# Mutating a minibinder against an archaeal PIN-family toxin

An arginine on a surface loop distinguished this site, offering a long, positively charged side chain and a stretch of backbone available for hydrogen bonding. It belonged to the target, a putative PIN-family toxin component of a toxin-antitoxin system from a Nitrososphaerota archaeon. The structures and binding outcomes described here were all predicted by computer rather than measured.

Target sequence: MGKKVVLDTNVWLSILLSKTLSEAFVPLIERKEISVCLSHQLLRELAKVLTYPRIDRILRGAGVTPEAALTSVVRSVRLVRPRQSVHVIKEDPADDRVLECALAARARIIVSGDHHLLAVKKYRGIEILKPREFLQTL

Starting 64-residue binder: MSRELLERFLEFERKGEERYRAFFEGDGIELSDEDQRRFERFFRDYLREYFRLKRRIREALRSQ

The predicted pose of the binder on its target:
Amino acid sequence: MGKKVVLDTNVWLSILLSKTLSEAFVPLIERKEISVCLSHQLLRELAKVLTYPRIDRILRGAGVTPEAALTSVVRSVRLVRPRQSVHVIKEDPADDRVLECALAARARIIVSGDHHLLAVKKYRGIEILKPREFLQTL
Amino acid sequence: MSRELLERFLEFERKGEERYRAFFEGDGIELSDEDQRRFERFFRDYLREYFRLKRRIREALRSQ
Repeated sequence: MGKKVVLDTNVWLSILLSKTLSEAFVPLIERKEISVCLSHQLLRELAKVLTYPRIDRILRGAGVTPEAALTSVVRSVRLVRPRQSVHVIKEDPADDRVLECALAARARIIVSGDHHLLAVKKYRGIEILKPREFLQTL
Repeated sequence: MSRELLERFLEFERKGEERYRAFFEGDGIELSDEDQRRFERFFRDYLREYFRLKRRIREALRSQ
């Protein structure tokens, strides 16, 4: 099994909407070179974002429905149950859900483009990297 | 607009949310392989029905 990784919601969105990131990440997941973990809170957040009108239009233009995209995500991940509440990032409580997921999964890496998460750099042994930075470690 | 259709959608959402949460109330960190396969089937079926009902609501509103 590959390295345990958590992707924040915007990274998932970028993978689903961008051919460049899809081509970089999808093979890693399919070959089990990384093991992506996802909590029910993060899955709910992704589902909400994929129904935004702007995002829905982009998906429809690519011939992908939100339900197909979400079904594919669930089949690609290991679902986890966070047990510990985190209250670290005051500016965006949604970022605390990412930290909680990574703690629950015992992940070593969070992949994020979010400035608030990236500013933390490392949290309880978990490295927080941009997508390009993460891909360079492989 | 069909009041009954909207009420049916809200009840569907409420029940779906209850079932969704139930998958994650267990003691283990990860879902077992069996429970994850059950969740995958539930979620796929839930999403298909969710979007079907949303289309019907939109169509009913256009008819009003």

That arginine was target Arg81. The binder's loop ran beside it, its first helix lay near target His40, and its second helix covered a patch around target Leu43, Leu70 and Val74. Each step mutated the working design, meaning the best so far, and only mutations from a step that improved on it were carried forward.

## Step 1: Glu29, Trp31 and Trp47

The binder received glutamate in place of Ile29 and tryptophan in place of both Leu31 and Leu47. Loop residues Ile29 and Leu31 had paired backbones with target Arg81 and Leu79, respectively, while Leu47, on the second helix, touched target Glu67 and Leu70. Per the model, the combination probably impaired recognition.

Trp47 reached target Ala47 and Thr51, but both backbone pairings disappeared. The added bulk may have pushed the loop out of register.

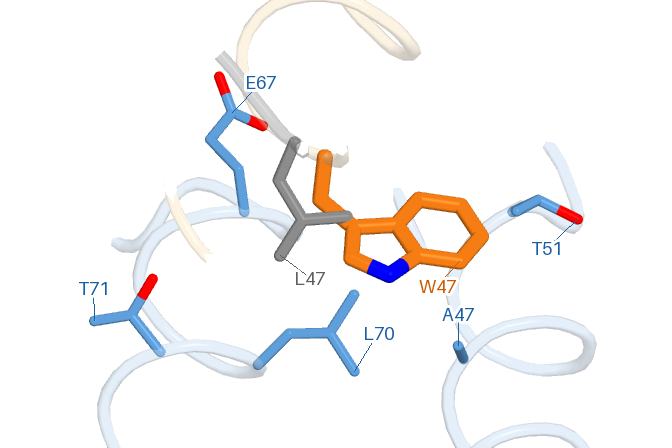
Tryptophan (orange) in place of Leu47 (gray), with target Ala47, Thr51 and Leu70 (blue). In every panel, a dashed line is a polar contact in that particular model; the text counts only contacts that most of the models share.

## Step 2: Trp24, Tyr26 and Asp29

The loop took tryptophan in place of Phe24, tyrosine in place of Gly26 and aspartate in place of Ile29. Phe24 had rested against target His40, Leu79 and Arg81, and the other two contacted target Arg83. The predicted result was a steep decline in binding.

No reliable complex emerged. Glycine permits backbone angles that other residues resist, so a strained loop was one possibility.

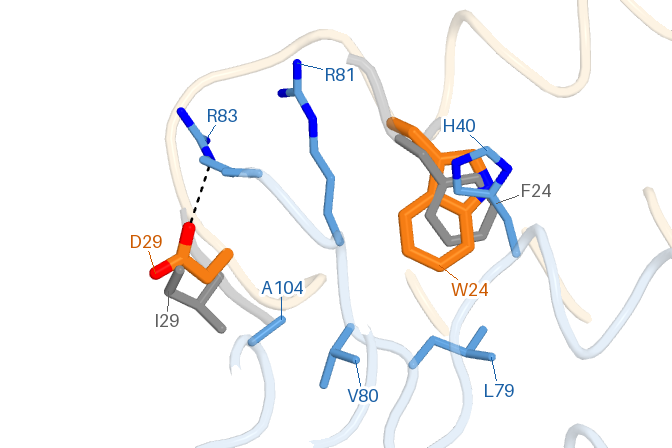
Tryptophan in place of Phe24 and aspartate in place of Ile29, with target His40, Arg81 and Arg83.

## Step 3: Gln43 and Ile51

On the second helix, glutamine went in place of Phe43 and isoleucine in place of Phe51. The first ring had covered target Leu43 and Val74, the second target Thr51, Pro66 and Glu67. This variant was expected to fall far behind the working design.

Its placement was uncertain, plausibly because removing both rings left too little nonpolar surface to seat the helix.

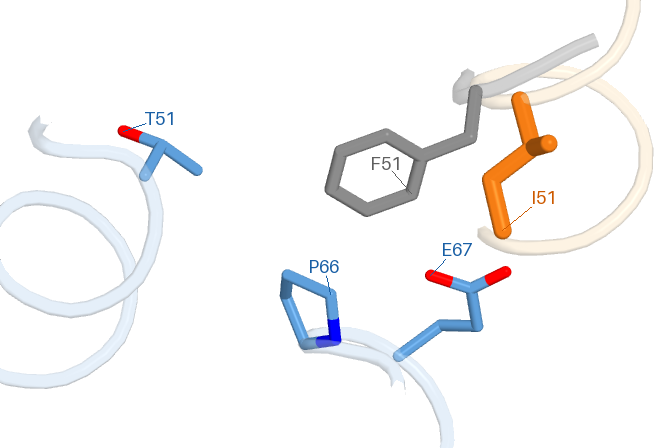
Isoleucine in place of Phe51, overlaid on the earlier complex beside target Thr51, Pro66 and Glu67.

## Step 4: Glu29

Glutamate in place of Ile29 now came alone. Besides pairing with target Arg81, the isoleucine had leaned on target Arg83 and Ala104. Per the model, the mutation probably enhanced recognition, and it entered the working design.

Glu29 kept those contacts and added a salt bridge to target Arg106. Its methylene groups apparently preserved the packing while its carboxylate reached a positive charge. The decline in step 1 therefore probably involved one or both tryptophans.

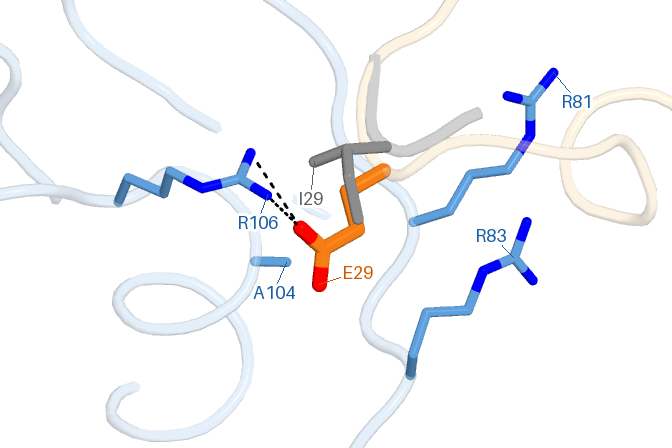
Glutamate in place of Ile29, with target Arg81, Arg83, Ala104 and Arg106.

## Step 5: Ala54

Alanine went in place of Lys54, a second-helix residue with no lasting target contact. The predicted result was weaker binding.

Ala54 only grazed target Thr51. Binder Tyr50 and Phe51 gained packing, while Glu29 lost its packing against target Arg83. These mixed changes did not explain the decline.

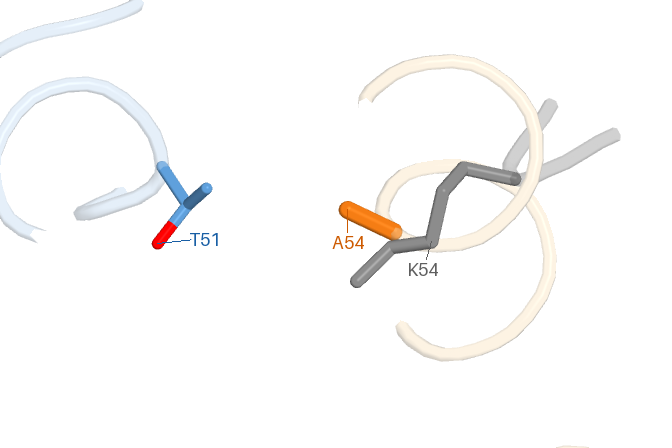
Alanine in place of Lys54, beside target Thr51.

## Step 6: Tyr21 and Ala28

This step put tyrosine in place of Arg21 on the first helix and alanine in place of Gly28 in the loop. Arg21 had only brushed target Arg44, and the Gly28 backbone hydrogen-bonded to target Arg81 and Arg83. The pair was predicted to come out ahead, and both mutations were kept.

Tyr21 hydrogen-bonded to target Gln41 and lay against target Arg81, while Ala28 retained the bond to that arginine. Exchanging a positive charge for a polar ring plausibly suited this arginine-rich surface, although neither mutation was tested alone.

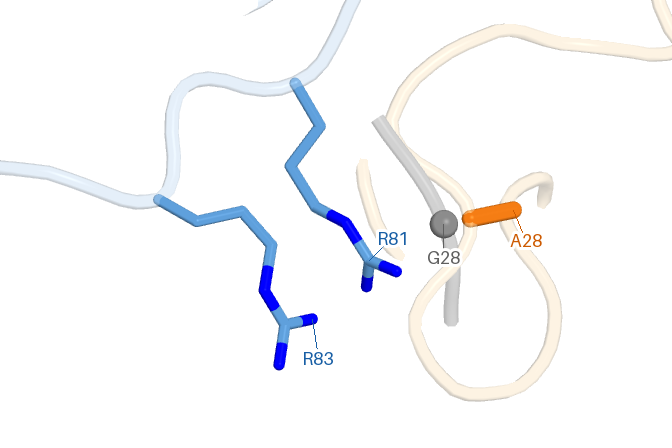
Alanine in place of Gly28, with target Arg81 and Arg83.

## Step 7: Ile24, Val29 and Ile50

Isoleucine went in place of both Phe24 and Tyr50, and valine in place of Glu29. Phe24 had covered target Leu79 through Arg81, Tyr50 touched target Ala47 and Thr51, and Glu29 bridged to target Arg106. Per the model, recognition was probably severely impaired.

The binder could not be placed reliably. These smaller, branched side chains presumably replaced neither the broad rings nor the negative charge.

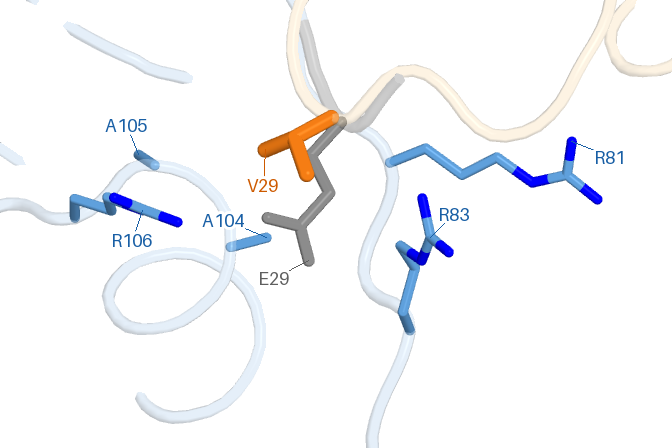
Valine in place of Glu29, with target Arg81, Arg83 and Arg106.

## Step 8: Val17, Asp40 and Asn51

The helices received valine in place of Glu17, aspartate in place of Glu40 and asparagine in place of Phe51. The glutamates had touched target His40 and Arg75, respectively, and Phe51 sat among target Thr51, Pro66, Glu67 and Leu70. What followed was a large drop in computed binding.

No dependable arrangement remained to inspect. A small amide seemed a poor substitute for a packed ring, but its share of the loss was unknown.

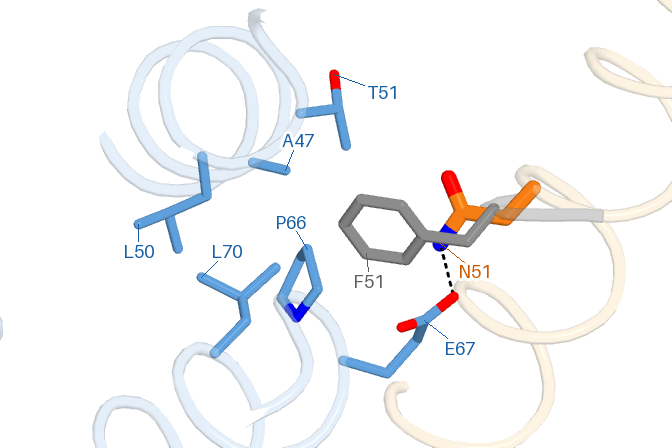
Asparagine in place of Phe51, with target Thr51, Pro66 and Leu70.

## Step 9: Met25, Asp31 and Arg51

Methionine went in place of Glu25, aspartate in place of Leu31 and arginine in place of Phe51. Glu25 had scarcely met target Arg81, whereas Leu31 rested on target Leu79 and Phe51 on the patch around target Pro66. The variant was expected to trail the working design badly.

Its binding geometry was unresolved. Burying charges costs favorable interactions with water, which may have mattered at positions 31 and 51.

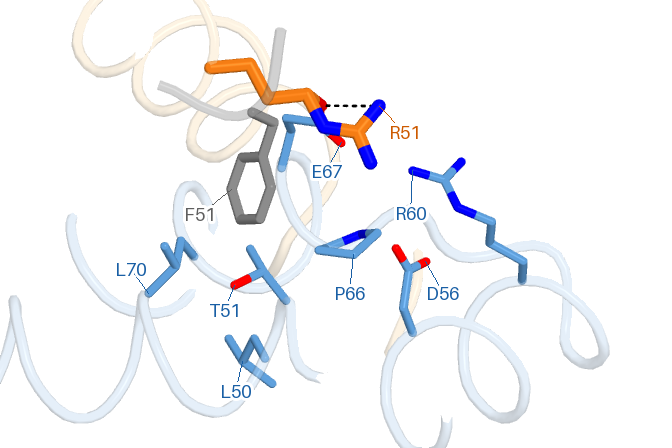
Arginine in place of Phe51, with target Thr51, Arg60, Pro66 and Leu70.

## Step 10: Met20, Pro39 and His47

The binder took methionine in place of Tyr20, proline in place of Phe39 and histidine in place of Leu47. Tyr20 had hydrogen-bonded to the target backbone at His40 and Val80, Phe39 touched target Val74 and Leu79, and Leu47 met target Leu70. Per the model, recognition probably suffered greatly.

No trustworthy complex resulted. Proline may have distorted the second helix, and methionine lacked tyrosine's hydroxyl.

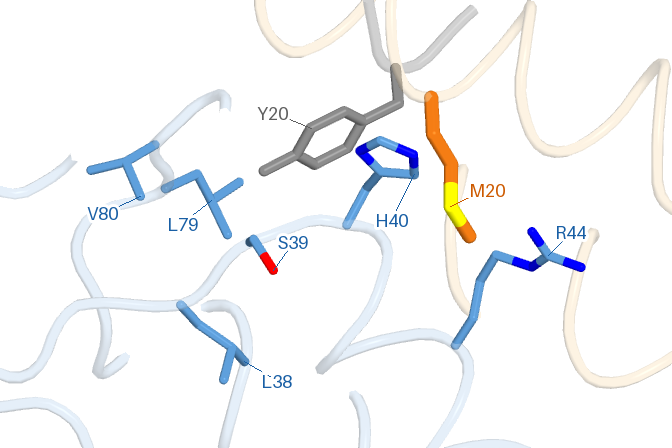
Methionine in place of Tyr20, with target His40, Leu79 and Val80.

## Step 11: Ser20, Leu39 and Val43

Serine went in place of Tyr20, leucine in place of Phe39 and valine in place of Phe43. Together the rings had covered target His40, Leu43, Leu70, Val74 and Leu79. Introducing these mutations brought a sharp decline in predicted binding.

Ser20 hydrogen-bonded to target His40, but Leu39 reached only target Leu79, and Val43 only target Val74. The loop also lost bonds to target Arg81 and Arg83. The smaller side chains apparently underfilled the interface.

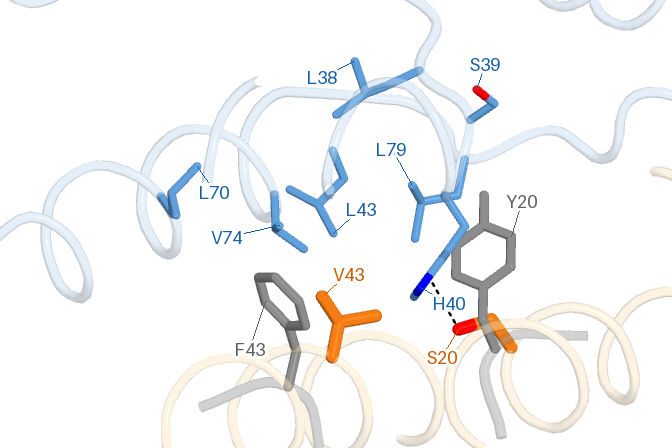
Serine in place of Tyr20 and valine in place of Phe43, with target His40, Leu43 and Val74.

## Step 12: Tyr30, Gly40 and Leu43

This step put tyrosine in place of Glu30, glycine in place of Glu40 and leucine in place of Phe43. Glu30 had formed salt bridges with target Lys4 and Arg78, Glu40 touched target Arg75, and Phe43 spanned target Leu43, Leu70 and Val74. The prediction placed the variant far behind the working design.

Tyr30 found packing and a hydrogen bond to the backbone of target Ala105, but gave up the salt bridges. Gly40 made no lasting contact, and binder Leu43 retained only target Val74. Lost charge pairing and thinner packing may both have contributed.

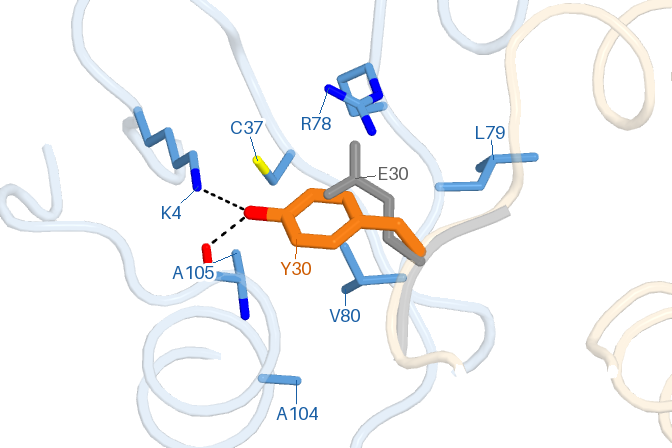
Tyrosine in place of Glu30, with target Lys4, Arg78, Val80 and Ala105.

## Step 13: Ser20, Asn29 and Leu43

Serine went in place of Tyr20, asparagine in place of Glu29 and leucine in place of Phe43. Their target partners had included Val80, Arg106 and Leu70, respectively. Per the model, the combination probably impaired recognition severely.

Each of those contacts vanished, although Asn29 still paired backbones with target Arg81 and hydrogen-bonded to target Ala104. New hydrogen bonds apparently could not compensate for the missing rings and charge.

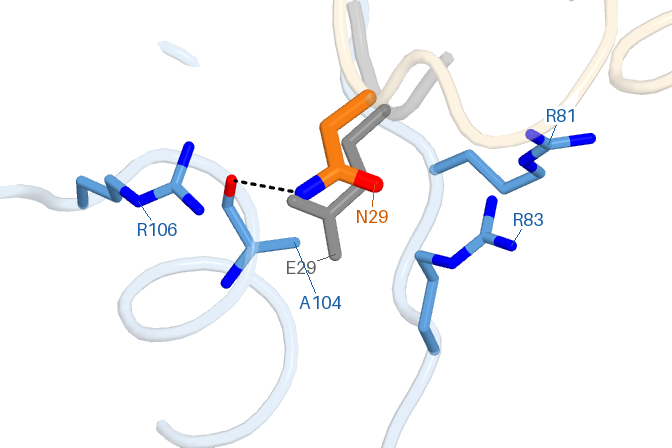
Asparagine in place of Glu29, with target Arg81, Ala104 and Arg106.

## Step 14: Trp13, Asp29 and Tyr40

The binder received tryptophan in place of Glu13, aspartate in place of Glu29 and tyrosine in place of Glu40. The first two glutamates had bridged to target Arg44 and Arg106, and the third lay against target Arg75. The result was a large decline in modelled binding.

Trp13 rested on target Arg44, Tyr40 hydrogen-bonded to target Arg75, and Asp29 bridged to target Arg83 instead. Aspartate may have been too short for the original partner, and losing two negative charges probably also hurt.

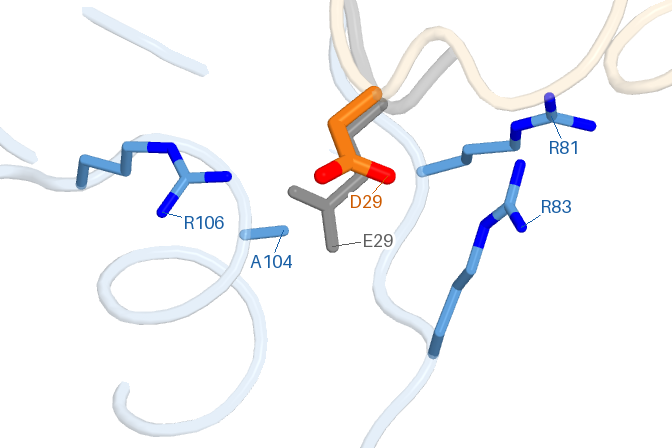
Aspartate in place of Glu29, with target Arg81, Arg83 and Arg106.

## Step 15: Leu26, Lys29 and Gln32

The loop took leucine in place of Gly26, lysine in place of Glu29 and glutamine in place of Ser32. Gly26 had bonded through its backbone to target Arg81, Glu29 paired with target Arg106, and Ser32 skimmed target Arg78. The variant was expected to come out far behind.

Its position on the target was uncertain. Repulsion between Lys29 and the target's arginines was a plausible cause, though not an isolated one.

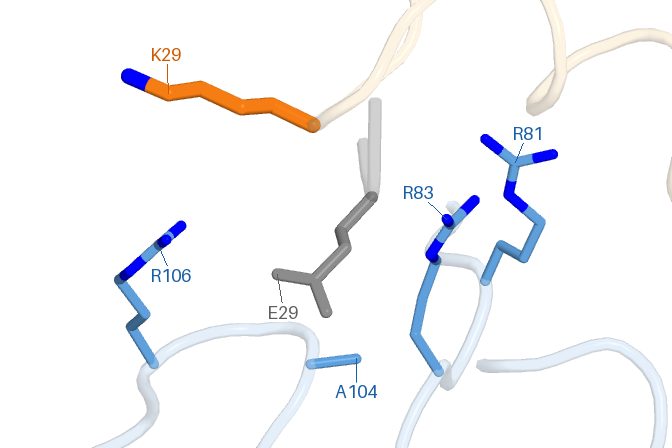
Lysine in place of Glu29, overlaid on the earlier complex beside target Arg81, Arg83 and Arg106.

## Step 16: Gly29, Arg36 and Gln43

Glycine went in place of Glu29, arginine in place of Gln36 and glutamine in place of Phe43. Glu29 had engaged target Arg81 and Arg106, Gln36 hydrogen-bonded to the target backbone at Val74, Val77 and Leu79, and Phe43 covered the nonpolar patch. Per the model, recognition was probably impaired.

The binder shifted, leaving Gly29 grazing target Arg78, Arg36 without a steady partner and Gln43 touching only target Val74. The contacts did not explain why this cost less than other steps that replaced Glu29 or Phe43.

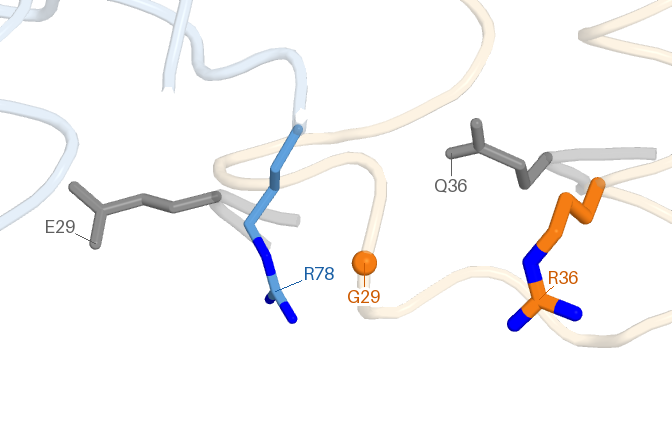
Glycine in place of Glu29 and arginine in place of Gln36 near target Arg78, with the old binder overlaid on the new arrangement.

## Step 17: Asp28, Glu33 and Phe50

This step put aspartate in place of Ala28, glutamate in place of Asp33 and phenylalanine in place of Tyr50. Ala28 had bonded to target Arg81, Asp33 bridged to target Arg78, and Tyr50 touched target Ala47 and Thr51. Predicted binding declined.

Asp28 and Phe50 preserved their predecessors' contacts, while Glu33 lost the salt bridge. That loss alone did not establish a cause.

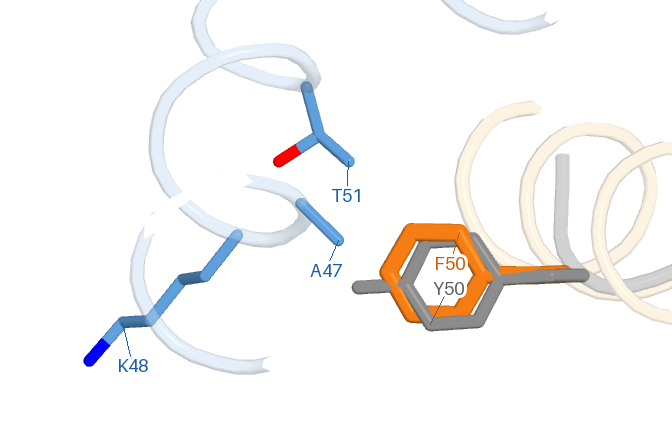
Phenylalanine in place of Tyr50, with target Ala47, Lys48 and Thr51.

## Step 18: Ile24, Ser27 and Arg28

Isoleucine went in place of Phe24, serine in place of Asp27 and arginine in place of Ala28. Phe24 and Ala28 had both contacted target Arg81, and Asp27 formed a salt bridge with target Arg83. The variant was predicted to lag far behind the working design.

No reliable placement emerged. A more positive loop, stripped of a ring, probably suited these arginines poorly.

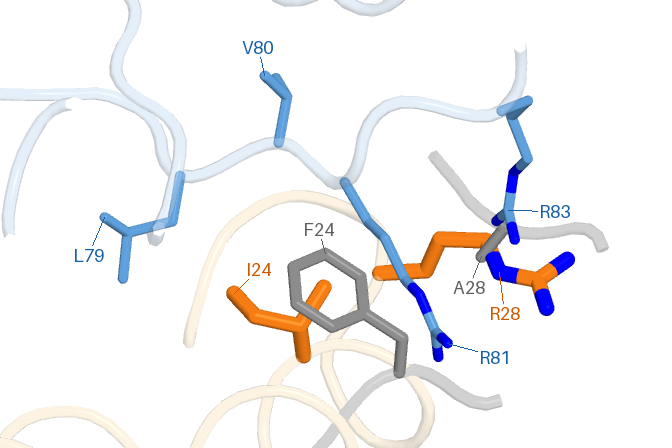
Isoleucine in place of Phe24 and arginine in place of Ala28, with target Leu79, Arg81 and Arg83.

## Step 19: Met31, Lys36 and Lys48

The binder received methionine in place of Leu31 and lysine in place of both Gln36 and Arg48. Leu31 and Gln36 had each packed against target Leu79 and bonded to its backbone, while Arg48 had no steady partner. Per the model, the combination probably enhanced recognition, and it became the working design.

Met31 preserved the pairing and packing with target Leu79. Lys36 hydrogen-bonded to the target backbone at Val74, Arg75 and Val77, where carbonyls exposed at a helix end plausibly welcomed a positive charge. Binder Lys48 made no lasting contact, though credit could not be divided among the mutations. Asp33 lost its salt bridge, suggesting that this bridge was dispensable.

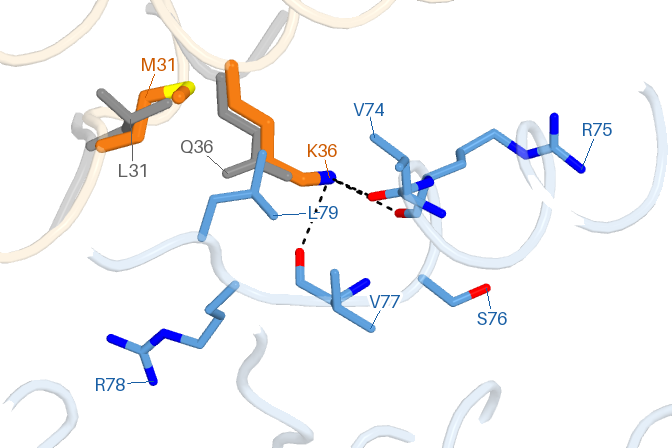
Lysine in place of Gln36 and methionine in place of Leu31, with target Val74 through Leu79.

## What the target favored

The best design came from step 19 and was predicted to bind far better than the start. It carried Tyr21, Ala28, Glu29, Met31, Lys36 and Lys48.

Final sequence: MSRELLERFLEFERKGEERYYAFFEGDAEEMSDEDKRRFERFFRDYLKEYFRLKRRIREALRSQ

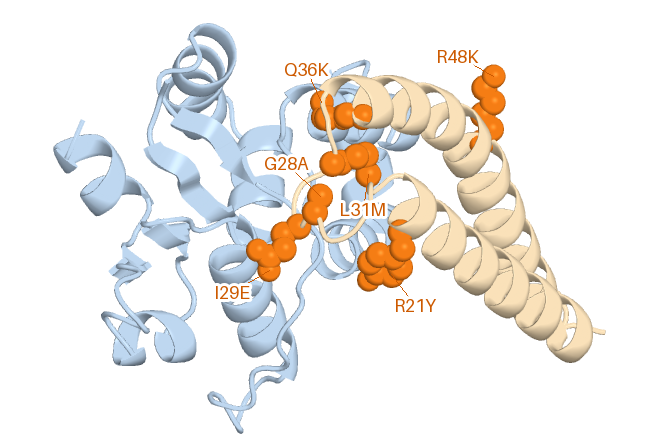
The whole final complex, with the target pale blue, the binder pale orange and side chains differing from the start as orange spheres.

The predictions favored an acidic binder loop whose backbone paired with target Arg81 and Leu79 through positions 29 and 31. Glutamate at 29, reaching target Arg106, was the only individually isolated gain, while Asp27 and Glu30 met target Arg83 and Arg78. Leucine or methionine suited position 31, and Tyr21 and Lys36 supplied hydrogen bonds in improved combinations.

They also favored broad nonpolar coverage from binder rings at 20, 24, 39, 43, 50 and 51, with leucine at 47. Combinations that shrank these rings, put polar groups on the nonpolar patch, crowded the loop or made it more positive were the ones to avoid, although those grouped mutations left each position's contribution uncertain.